Target, the quinol monooxygenase YgiN from Geodermatophilus: MSLLVIHLCWTDAGPEELARLQRLLPPVRLLREGPCLHRRTWPSGSRVLGIEVWGDDDAARRHLDELPLDSVAAGLEAPTVVVLVFPEAYRSVLPIVVGTTGEDRDVLSPFAAASARR

Starting nanobody: QVQLQESGGGLVQAGGSLRLSCAASGSGIFFPAMGWYRQAPGKEREFVAGIATKRRTKYADSVKGRFTISRDNDTVYLQMNSLKPEDTAVYYCAAGFNYNLERPENVAYWGQGTQVTVSS

Here is the predicted structure of the unmutated complex.
Amino acid sequence: MSLLVIHLCWTDAGPEELARLQRLLPPVRLLREGPCLHRRTWPSGSRVLGIEVWGDDDAARRHLDELPLDSVAAGLEAPTVVVLVFPEAYRSVLPIVVGTTGEDRDVLSPFAAASARR
Amino acid sequence: QVQLQESGGGLVQAGGSLRLSCAASGSGIFFPAMGWYRQAPGKEREFVAGIATKRRTKYADSVKGRFTISRDNDTVYLQMNSLKPEDTAVYYCAAGFNYNLERPENVAYWGQGTQVTVSS
């Protein structure tokens, strides 16, 4: 069993696209309700950034296959995606660390360094 | 360090088959898309086939119906059937963080290439 941390970056994404995206991929809070243990998306410059924590490999990989369709439905091209794989031992910690990071959510994302130059 | 290691190339007669394999190795990264490019002598590198994490596939028109791409986690395969002399090329494994690998600028990592030669 592995945990997957999924970093997401949608370019050319404004408030309307973010709103549609969040209806399709709703925030997931610290209380777990399925294989997705956490999801946050937020605006960062002309982009929408996201982070997810998944506790089920197969569910996460099915989700990754469907992301392009969800993106099109939100009016976006498919995102750039970085997936990091962690041992099961991190299940109790990673959702909490990701879910309790404060208002500067860009610190969670590898994509944020590129936007900081704007 | 991510490395892509190809295998399965070789010499085959026209009408024959080959199966290419490519394994991605490296700590802790999973690619949303993997695929294959090829480059014949004197030509530009061209897209052959791509696959998302499990099943979304794309093919160049010149190989549709003859080539099949498949994937098992970090390993991508290209089954090449009904091979023609014009399929002769170096075949490169490709992996990236963007789903659209048809654009070579979206390829983050390239394999070293494996030679496929189809004799008439």
């Amino acid at each position: 069993m592995s945990l997957l941390v999924i970093h997401l970056c949608w370019t050319d994404a404004g408030p309307e696209e973010l709103a549609r995206l969040q209806r399709l991929l709703p925030p997931v809070r610290l209380l777990r309700e399925g294989p997705c243990l956490h999801r946050r998306t937020w605006p960062s410059g002309s982009r929408v950034l996201g982070i997810e924590v998944w506790g089920d490999d197969d569910a996460a990989r099915r989700h990754l296959d469907e992301l392009p369709l969800d993106s099109v439905a939100a009016g976006l091209e498919a995102p750039t995606v970085v997936v990091l794989v962690f041992p099961e031992a991190y299940r109790s910690v990673l959702p909490i660390v990701v879910g309790t990071t404060g208002e500067d959510r860009d610190v969670l994302s590898p994509f944020a360094a590129a936007s900081a130059r704007r | 360090q991510v490395q892509l290691q190809e295998s399965g190339g070789g010499l085959v007669q026209a009408g024959g088959s080959l199966r290419l394999s490519c394994a991605a190795s490296g700590s802790g990264i999973f690619f949303p898309a993997m695929g294959w490019y090829r480059q014949a002598p004197g030509k530009e590198r061209e897209f052959v086939a791509g696959i998302a994490t499990k099943r979304r596939t794309k093919y160049a028109d010149s190989v549709k119906g003859r080539f099949t791409i498949s994937r098992d986690n970090d390993t991508v395969y290209l089954q090449m059937n009904s091979l023609k002399p014009e399929d002769t090329a170096v075949y490169y494994c490709a992996a990236g963080f963007n789903y659209n690998l048809e654009r070579p600028e979206n390829v983050a990592y390239w394999g070293q290439g494996t030679q496929v030669t189809v004799s008439s």

The site combined a helical stretch of the target (Arg61, Leu64, Asp65, Leu67, Pro68), a loop (Ala78, Pro79) and a largely hydrophobic strand from Thr80 to Val85. Numbering is sequential along each chain, with no antibody scheme. Every structure and outcome here came from computation, and none was measured. Each mutant was compared with the template, the best design up to that point.

## Mutant 1: p.Phe30Tyr/p.Tyr99Phe

After p.Phe30Tyr/p.Tyr99Phe, the binder was predicted to bind far more loosely. In CDR1, Phe30 had rested against target Arg61, Leu64 and Val83. In CDR3, Tyr99 had nestled among target Leu64, Pro68, Ala78, Pro79 and Val81, hydrogen bonding to the Leu64 backbone. The mutant could not be placed reliably, perhaps because phenylalanine lacks the hydroxyl for that bond.

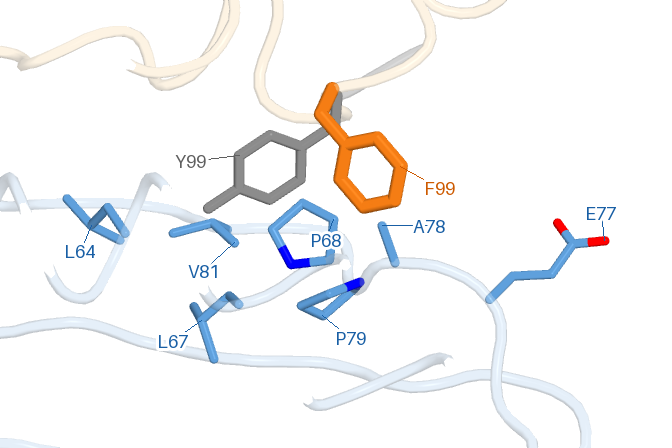
p.Tyr99Phe overlaid on the template's pose near target Leu64 and Pro68, with the old side chain gray, the new one orange and target residues blue. Throughout, dashed lines are the polar contacts of just the one model drawn; the text follows the consensus of the predictions, so the two can differ.

## Mutant 2: p.Arg56Lys

With p.Arg56Lys installed, the nanobody was modelled as a far inferior binder. Arg56 in CDR2 had hydrogen bonded to the backbone of target Asp65 and leaned on Leu69. Lysine keeps the charge but is shorter and lacks the broad guanidinium group, which may explain why no dependable pose emerged.

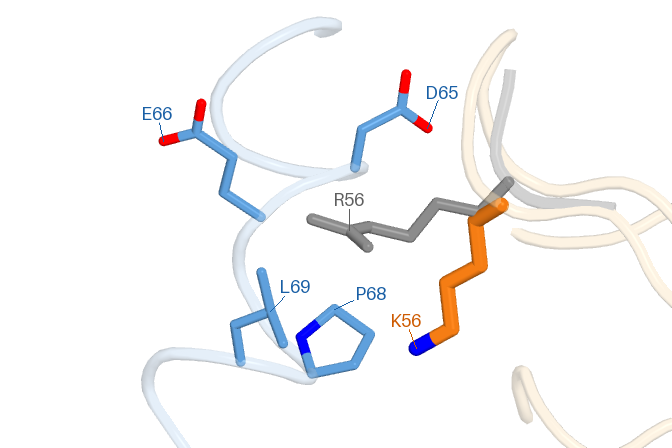
p.Arg56Lys overlaid on the template's pose near target Asp65 and Leu69.

## Mutant 3: p.Arg55Lys/p.Tyr99Arg

The pair p.Arg55Lys/p.Tyr99Arg was worth a look because it severely impaired predicted binding. Arg55 in CDR2 had only grazed target Asp65, so suspicion fell on replacing the binder's Tyr99 ring with a charge in nonpolar surroundings. The pose was uncertain, and neither substitution was tested alone.

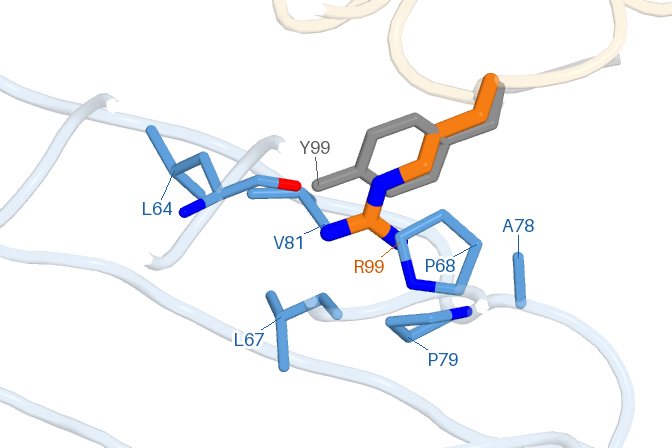
p.Tyr99Arg overlaid on the template's pose near target Leu64, Pro68 and Val81.

## Mutant 4: p.Asn98Lys/p.Asn100Asp

As a result of p.Asn98Lys/p.Asn100Asp, predicted affinity rose, and this became the template. In CDR3, Asn98 had scarcely reached target Thr80, whereas the longer lysine lay against it. Binder residue 100 had no consistent contact before or after. The added packing may have helped, but the gain belonged to the pair.

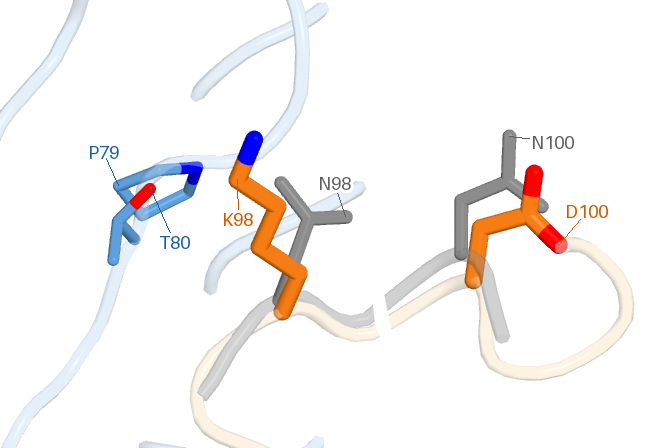
p.Asn98Lys/p.Asn100Asp with target Pro79 and Thr80.

## Mutant 5: p.Phe97Leu

The modelled grip of the p.Phe97Leu variant loosened sharply. Phe97 in CDR3 had covered target Val81 and Val82 while forming a backbone hydrogen bond with Val81. Leucine gave no trustworthy pose, suggesting that hydrophobicity alone could not replace the flat ring.

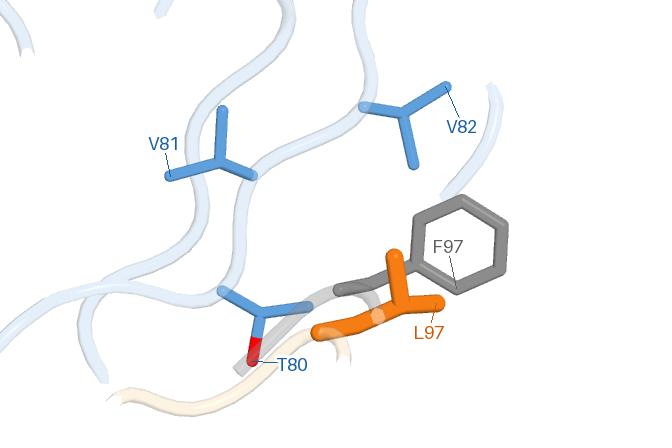
p.Phe97Leu with target Thr80, Val81 and Val82.

## Mutant 6: p.Tyr99Leu

After p.Tyr99Leu, the binder was expected to hold far more weakly, and its placement became uncertain. Leucine could not supply the tyrosine's hydrogen bond to the target Leu64 backbone, and probably filled less of the space between target Pro68, Pro79 and Val81.

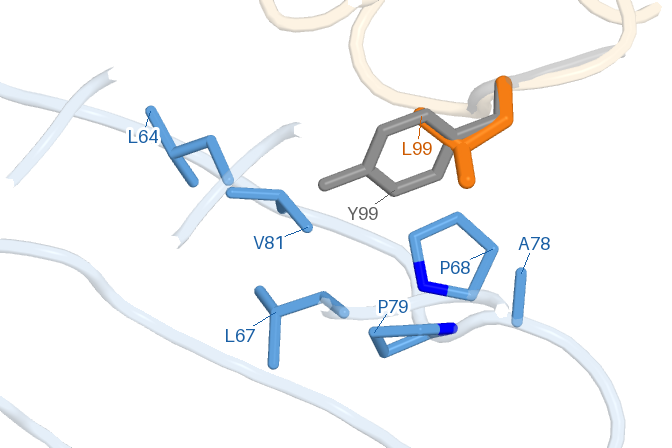
p.Tyr99Leu overlaid on the template's pose near target Leu64, Pro68, Pro79 and Val81.

## Mutant 7: p.Pro32Ile

With p.Pro32Ile installed, the nanobody was predicted to be a superior binder and became the template. Pro32 in CDR1 had touched only target Val81. Isoleucine also reached Leu64, bridging strand and helix. That apparently outweighed losses at binder Thr53, which gave up its contacts with target Arg61 and one hydrogen bond to Asp65.

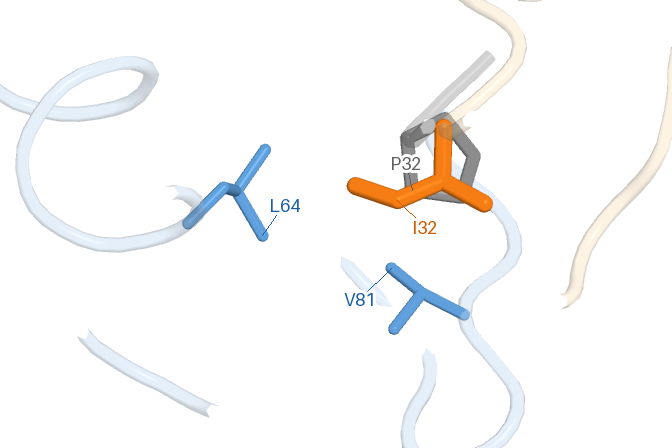
p.Pro32Ile with target Leu64 and Val81.

## Mutant 8: p.Ile32Phe/p.Tyr99Phe

The p.Ile32Phe/p.Tyr99Phe mutant deserved a look because computed binding fell steeply, leaving no reliable pose. A ring at binder position 32 may have crowded target Leu64 and Val81, while position 99 again lost the hydroxyl that bonded to the Leu64 backbone. Either could have been responsible.

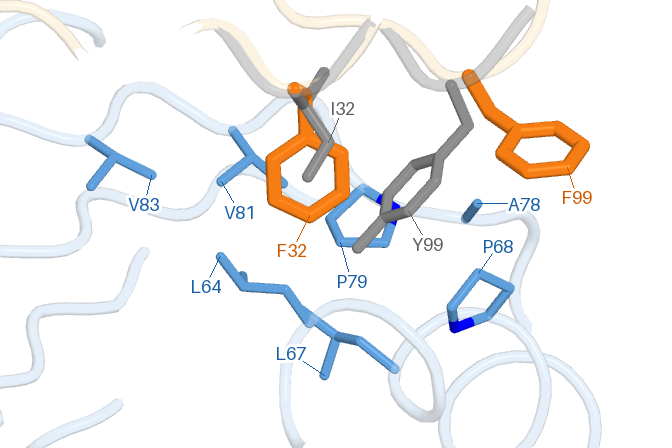
p.Ile32Phe/p.Tyr99Phe overlaid on the template's pose near target Leu64, Pro68 and Val81.

## Mutant 9: p.Phe30Tyr/p.Thr53Gly

Through p.Phe30Tyr/p.Thr53Gly, the binder gained predicted affinity, and both substitutions entered the template. Tyr30 kept phenylalanine's contacts with target Arg61, Leu64 and Val83, including the backbone bond to Val83. In CDR2, Thr53 had touched target Leu64 and hydrogen bonded to Asp65, whereas glycine merely brushed Asp65. These contacts did not explain the gain, though tolerance of Tyr30 pointed toward p.Tyr99Phe as the first mutant's problem.

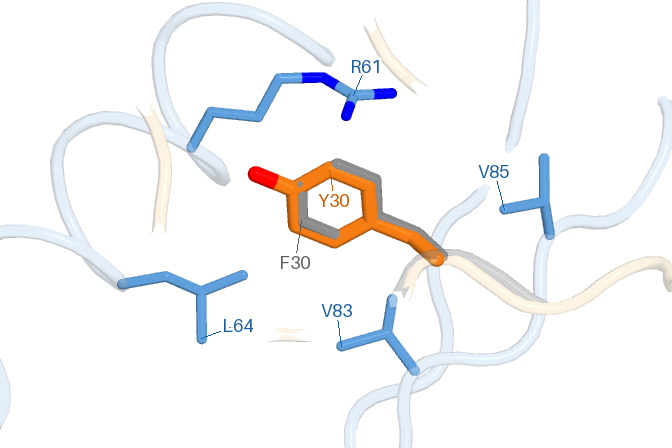
p.Phe30Tyr with target Arg61, Leu64, Val83 and Val85.

## Mutant 10: p.Ile32Pro

The computed grip of the p.Ile32Pro variant slackened greatly. The restored proline touched target Val81 but missed Leu64, and binder Lys54 lost its backbone hydrogen bond to target Asp65. This supported the idea that position 32 should span strand and helix.

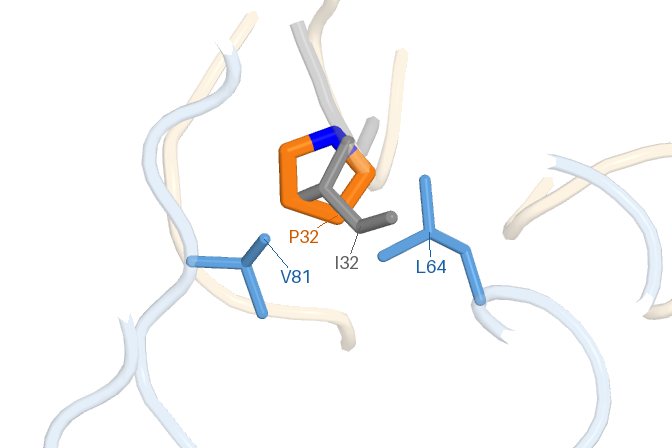
p.Ile32Pro with target Leu64 and Val81.

## Mutant 11: p.Gly28Met/p.Tyr30Leu

After p.Gly28Met/p.Tyr30Leu, the binder was predicted to bind about as before, so the template stood. In CDR1, Met28 added contact with target Phe86, while Leu30 kept Val83 but let go of Arg61 and Leu64. Their backbone bonds to target Val85 and Val83 survived. The gained and lost packing may have cancelled out.

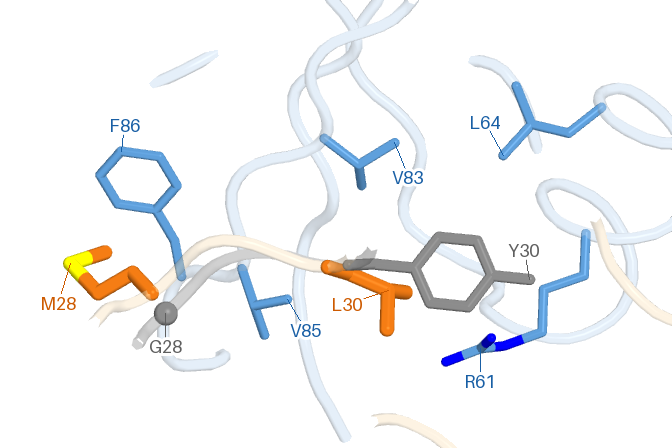
p.Gly28Met/p.Tyr30Leu with target Arg61, Leu64, Val83, Val85 and Phe86.

## Mutant 12: p.Phe97Ser

With p.Phe97Ser in place, the nanobody was modelled as an inferior binder. Serine kept the backbone pairing with target Val81 and added another hydrogen bond to that backbone, but lost the packing against Val81 and Val82. The polar bond seemed a poor trade for covering two valines.

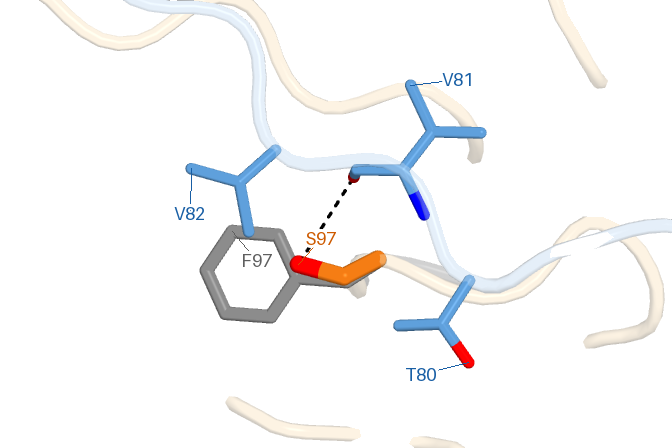
p.Phe97Ser with target Thr80, Val81 and Val82.

## Mutant 13: p.Glu105Ser

The p.Glu105Ser substitution merited a look because removing a charge hardly moved predicted binding. Neither residue at this CDR3 position made lasting contact with the target, and the template kept its glutamate.

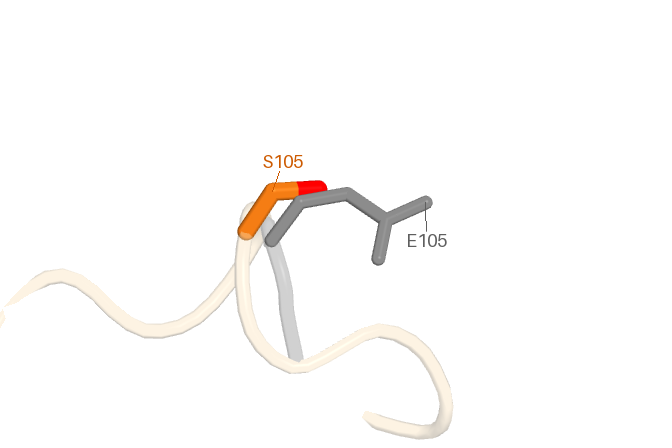
p.Glu105Ser, with no target residue close enough to draw.

## Mutant 14: p.Ile32Thr

As a result of p.Ile32Thr, much predicted affinity was lost. Threonine still touched target Val81 and even hydrogen bonded to its backbone, but no longer reached Leu64. Although branched like isoleucine, it was probably too short and polar for this gap.

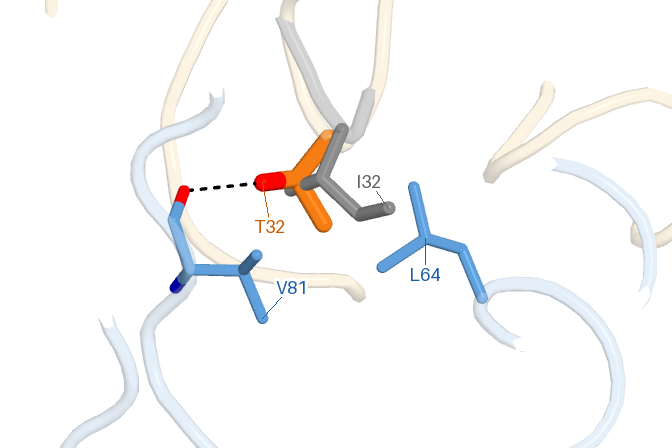
p.Ile32Thr with target Leu64 and Val81.

## Mutant 15: p.Pro104Ala

The modelled grip of the p.Pro104Ala variant neither tightened nor loosened appreciably, and the template stayed. This CDR3 position had no regular target contact in either form, and proline's rigidity appeared dispensable there.

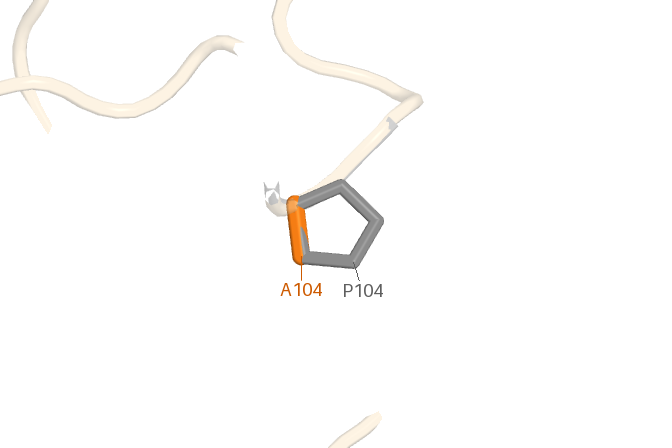
p.Pro104Ala, with no target residue near enough to show.

## Mutant 16: p.Tyr30Trp/p.Ile32Trp

After p.Tyr30Trp/p.Ile32Trp, binding was expected to be far weaker, and no convincing pose emerged. Binder Tyr30 and Ile32 had both leaned on target Leu64 and the neighboring strand. Two bulky indoles may have overfilled that shared space, though neither was tried separately.

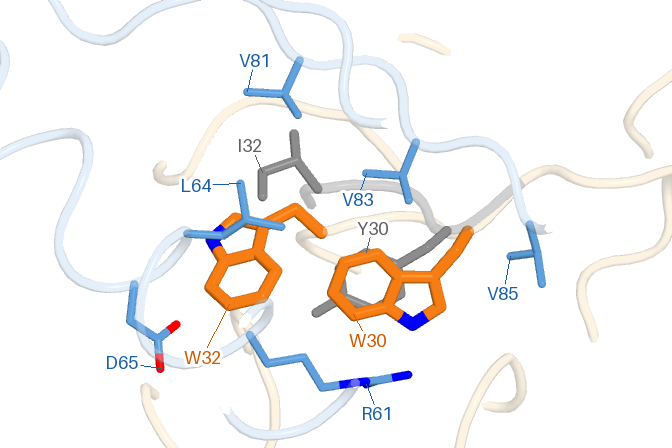
p.Tyr30Trp/p.Ile32Trp with target Arg61, Leu64, Val81 and Val83.

## Mutant 17: p.Thr57Ile/p.Lys98Asn

With p.Thr57Ile/p.Lys98Asn installed, the nanobody was predicted to be a roughly equivalent binder, and the pair was not kept. Position 57 in CDR2 made no persistent contact either way. Binder Asn98 replaced lysine's packing against target Thr80 with a hydrogen bond, suggesting that either interaction could serve in this template.

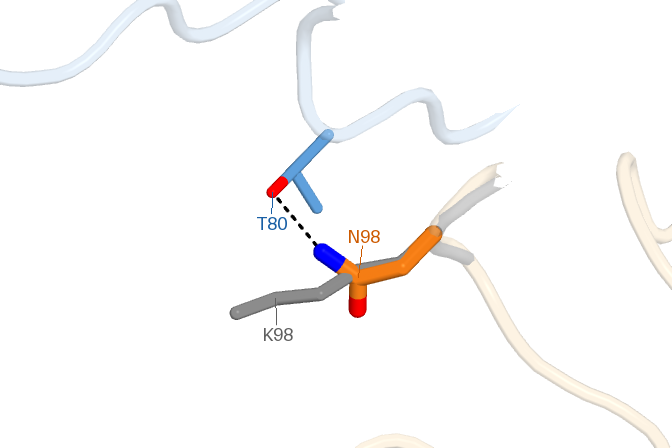
p.Lys98Asn with target Thr80.

## The final design

The best design was mutant 9, which carried p.Phe30Tyr/p.Pro32Ile/p.Thr53Gly/p.Asn98Lys/p.Asn100Asp. It was predicted to bind far better than the starting nanobody, with a confidently modelled interface.

Final sequence: QVQLQESGGGLVQAGGSLRLSCAASGSGIYFIAMGWYRQAPGKEREFVAGIAGKRRTKYADSVKGRFTISRDNDTVYLQMNSLKPEDTAVYYCAAGFKYDLERPENVAYWGQGTQVTVSS

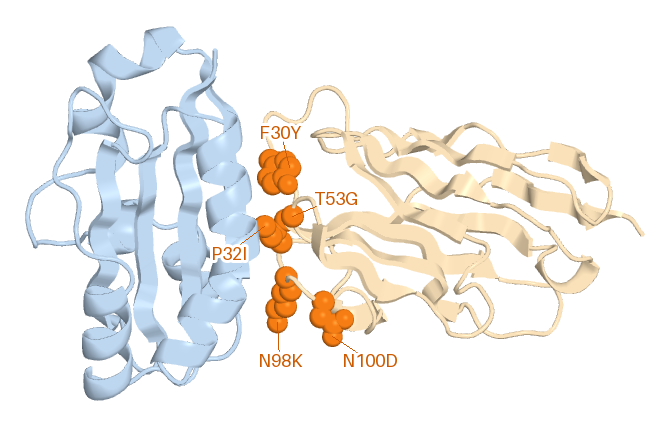
The final complex, with the target pale blue, the binder pale orange and side chains that differ from the start as orange spheres.

## What this target wanted

The predictions favored a binder that paired its backbone with the target strand, through positions 28, 30 and 97 to Val85, Val83 and Val81 respectively, and covered the hydrophobic surface between strand and helix. On the binder, that meant tyrosine at 99, with its hydroxyl on the target Leu64 backbone; phenylalanine at 97, over target Val81 and Val82; and a medium hydrophobic side chain, isoleucine, at 32 to bridge target Leu64 and Val81. Tyrosine or phenylalanine suited position 30, while leucine was tolerated alongside Met28. Arginine beat lysine at 56, although in the final design it rested on target Pro68 without its original hydrogen bond.

The predictions disfavored replacing the rings at 97 or 99, shortening residue 32, or trading nonpolar packing at 32 or 97 for a hydrogen bond. Both pairs that put an aromatic at 32 also fared badly. Binder positions 57, 98, 104 and 105 appeared more forgiving.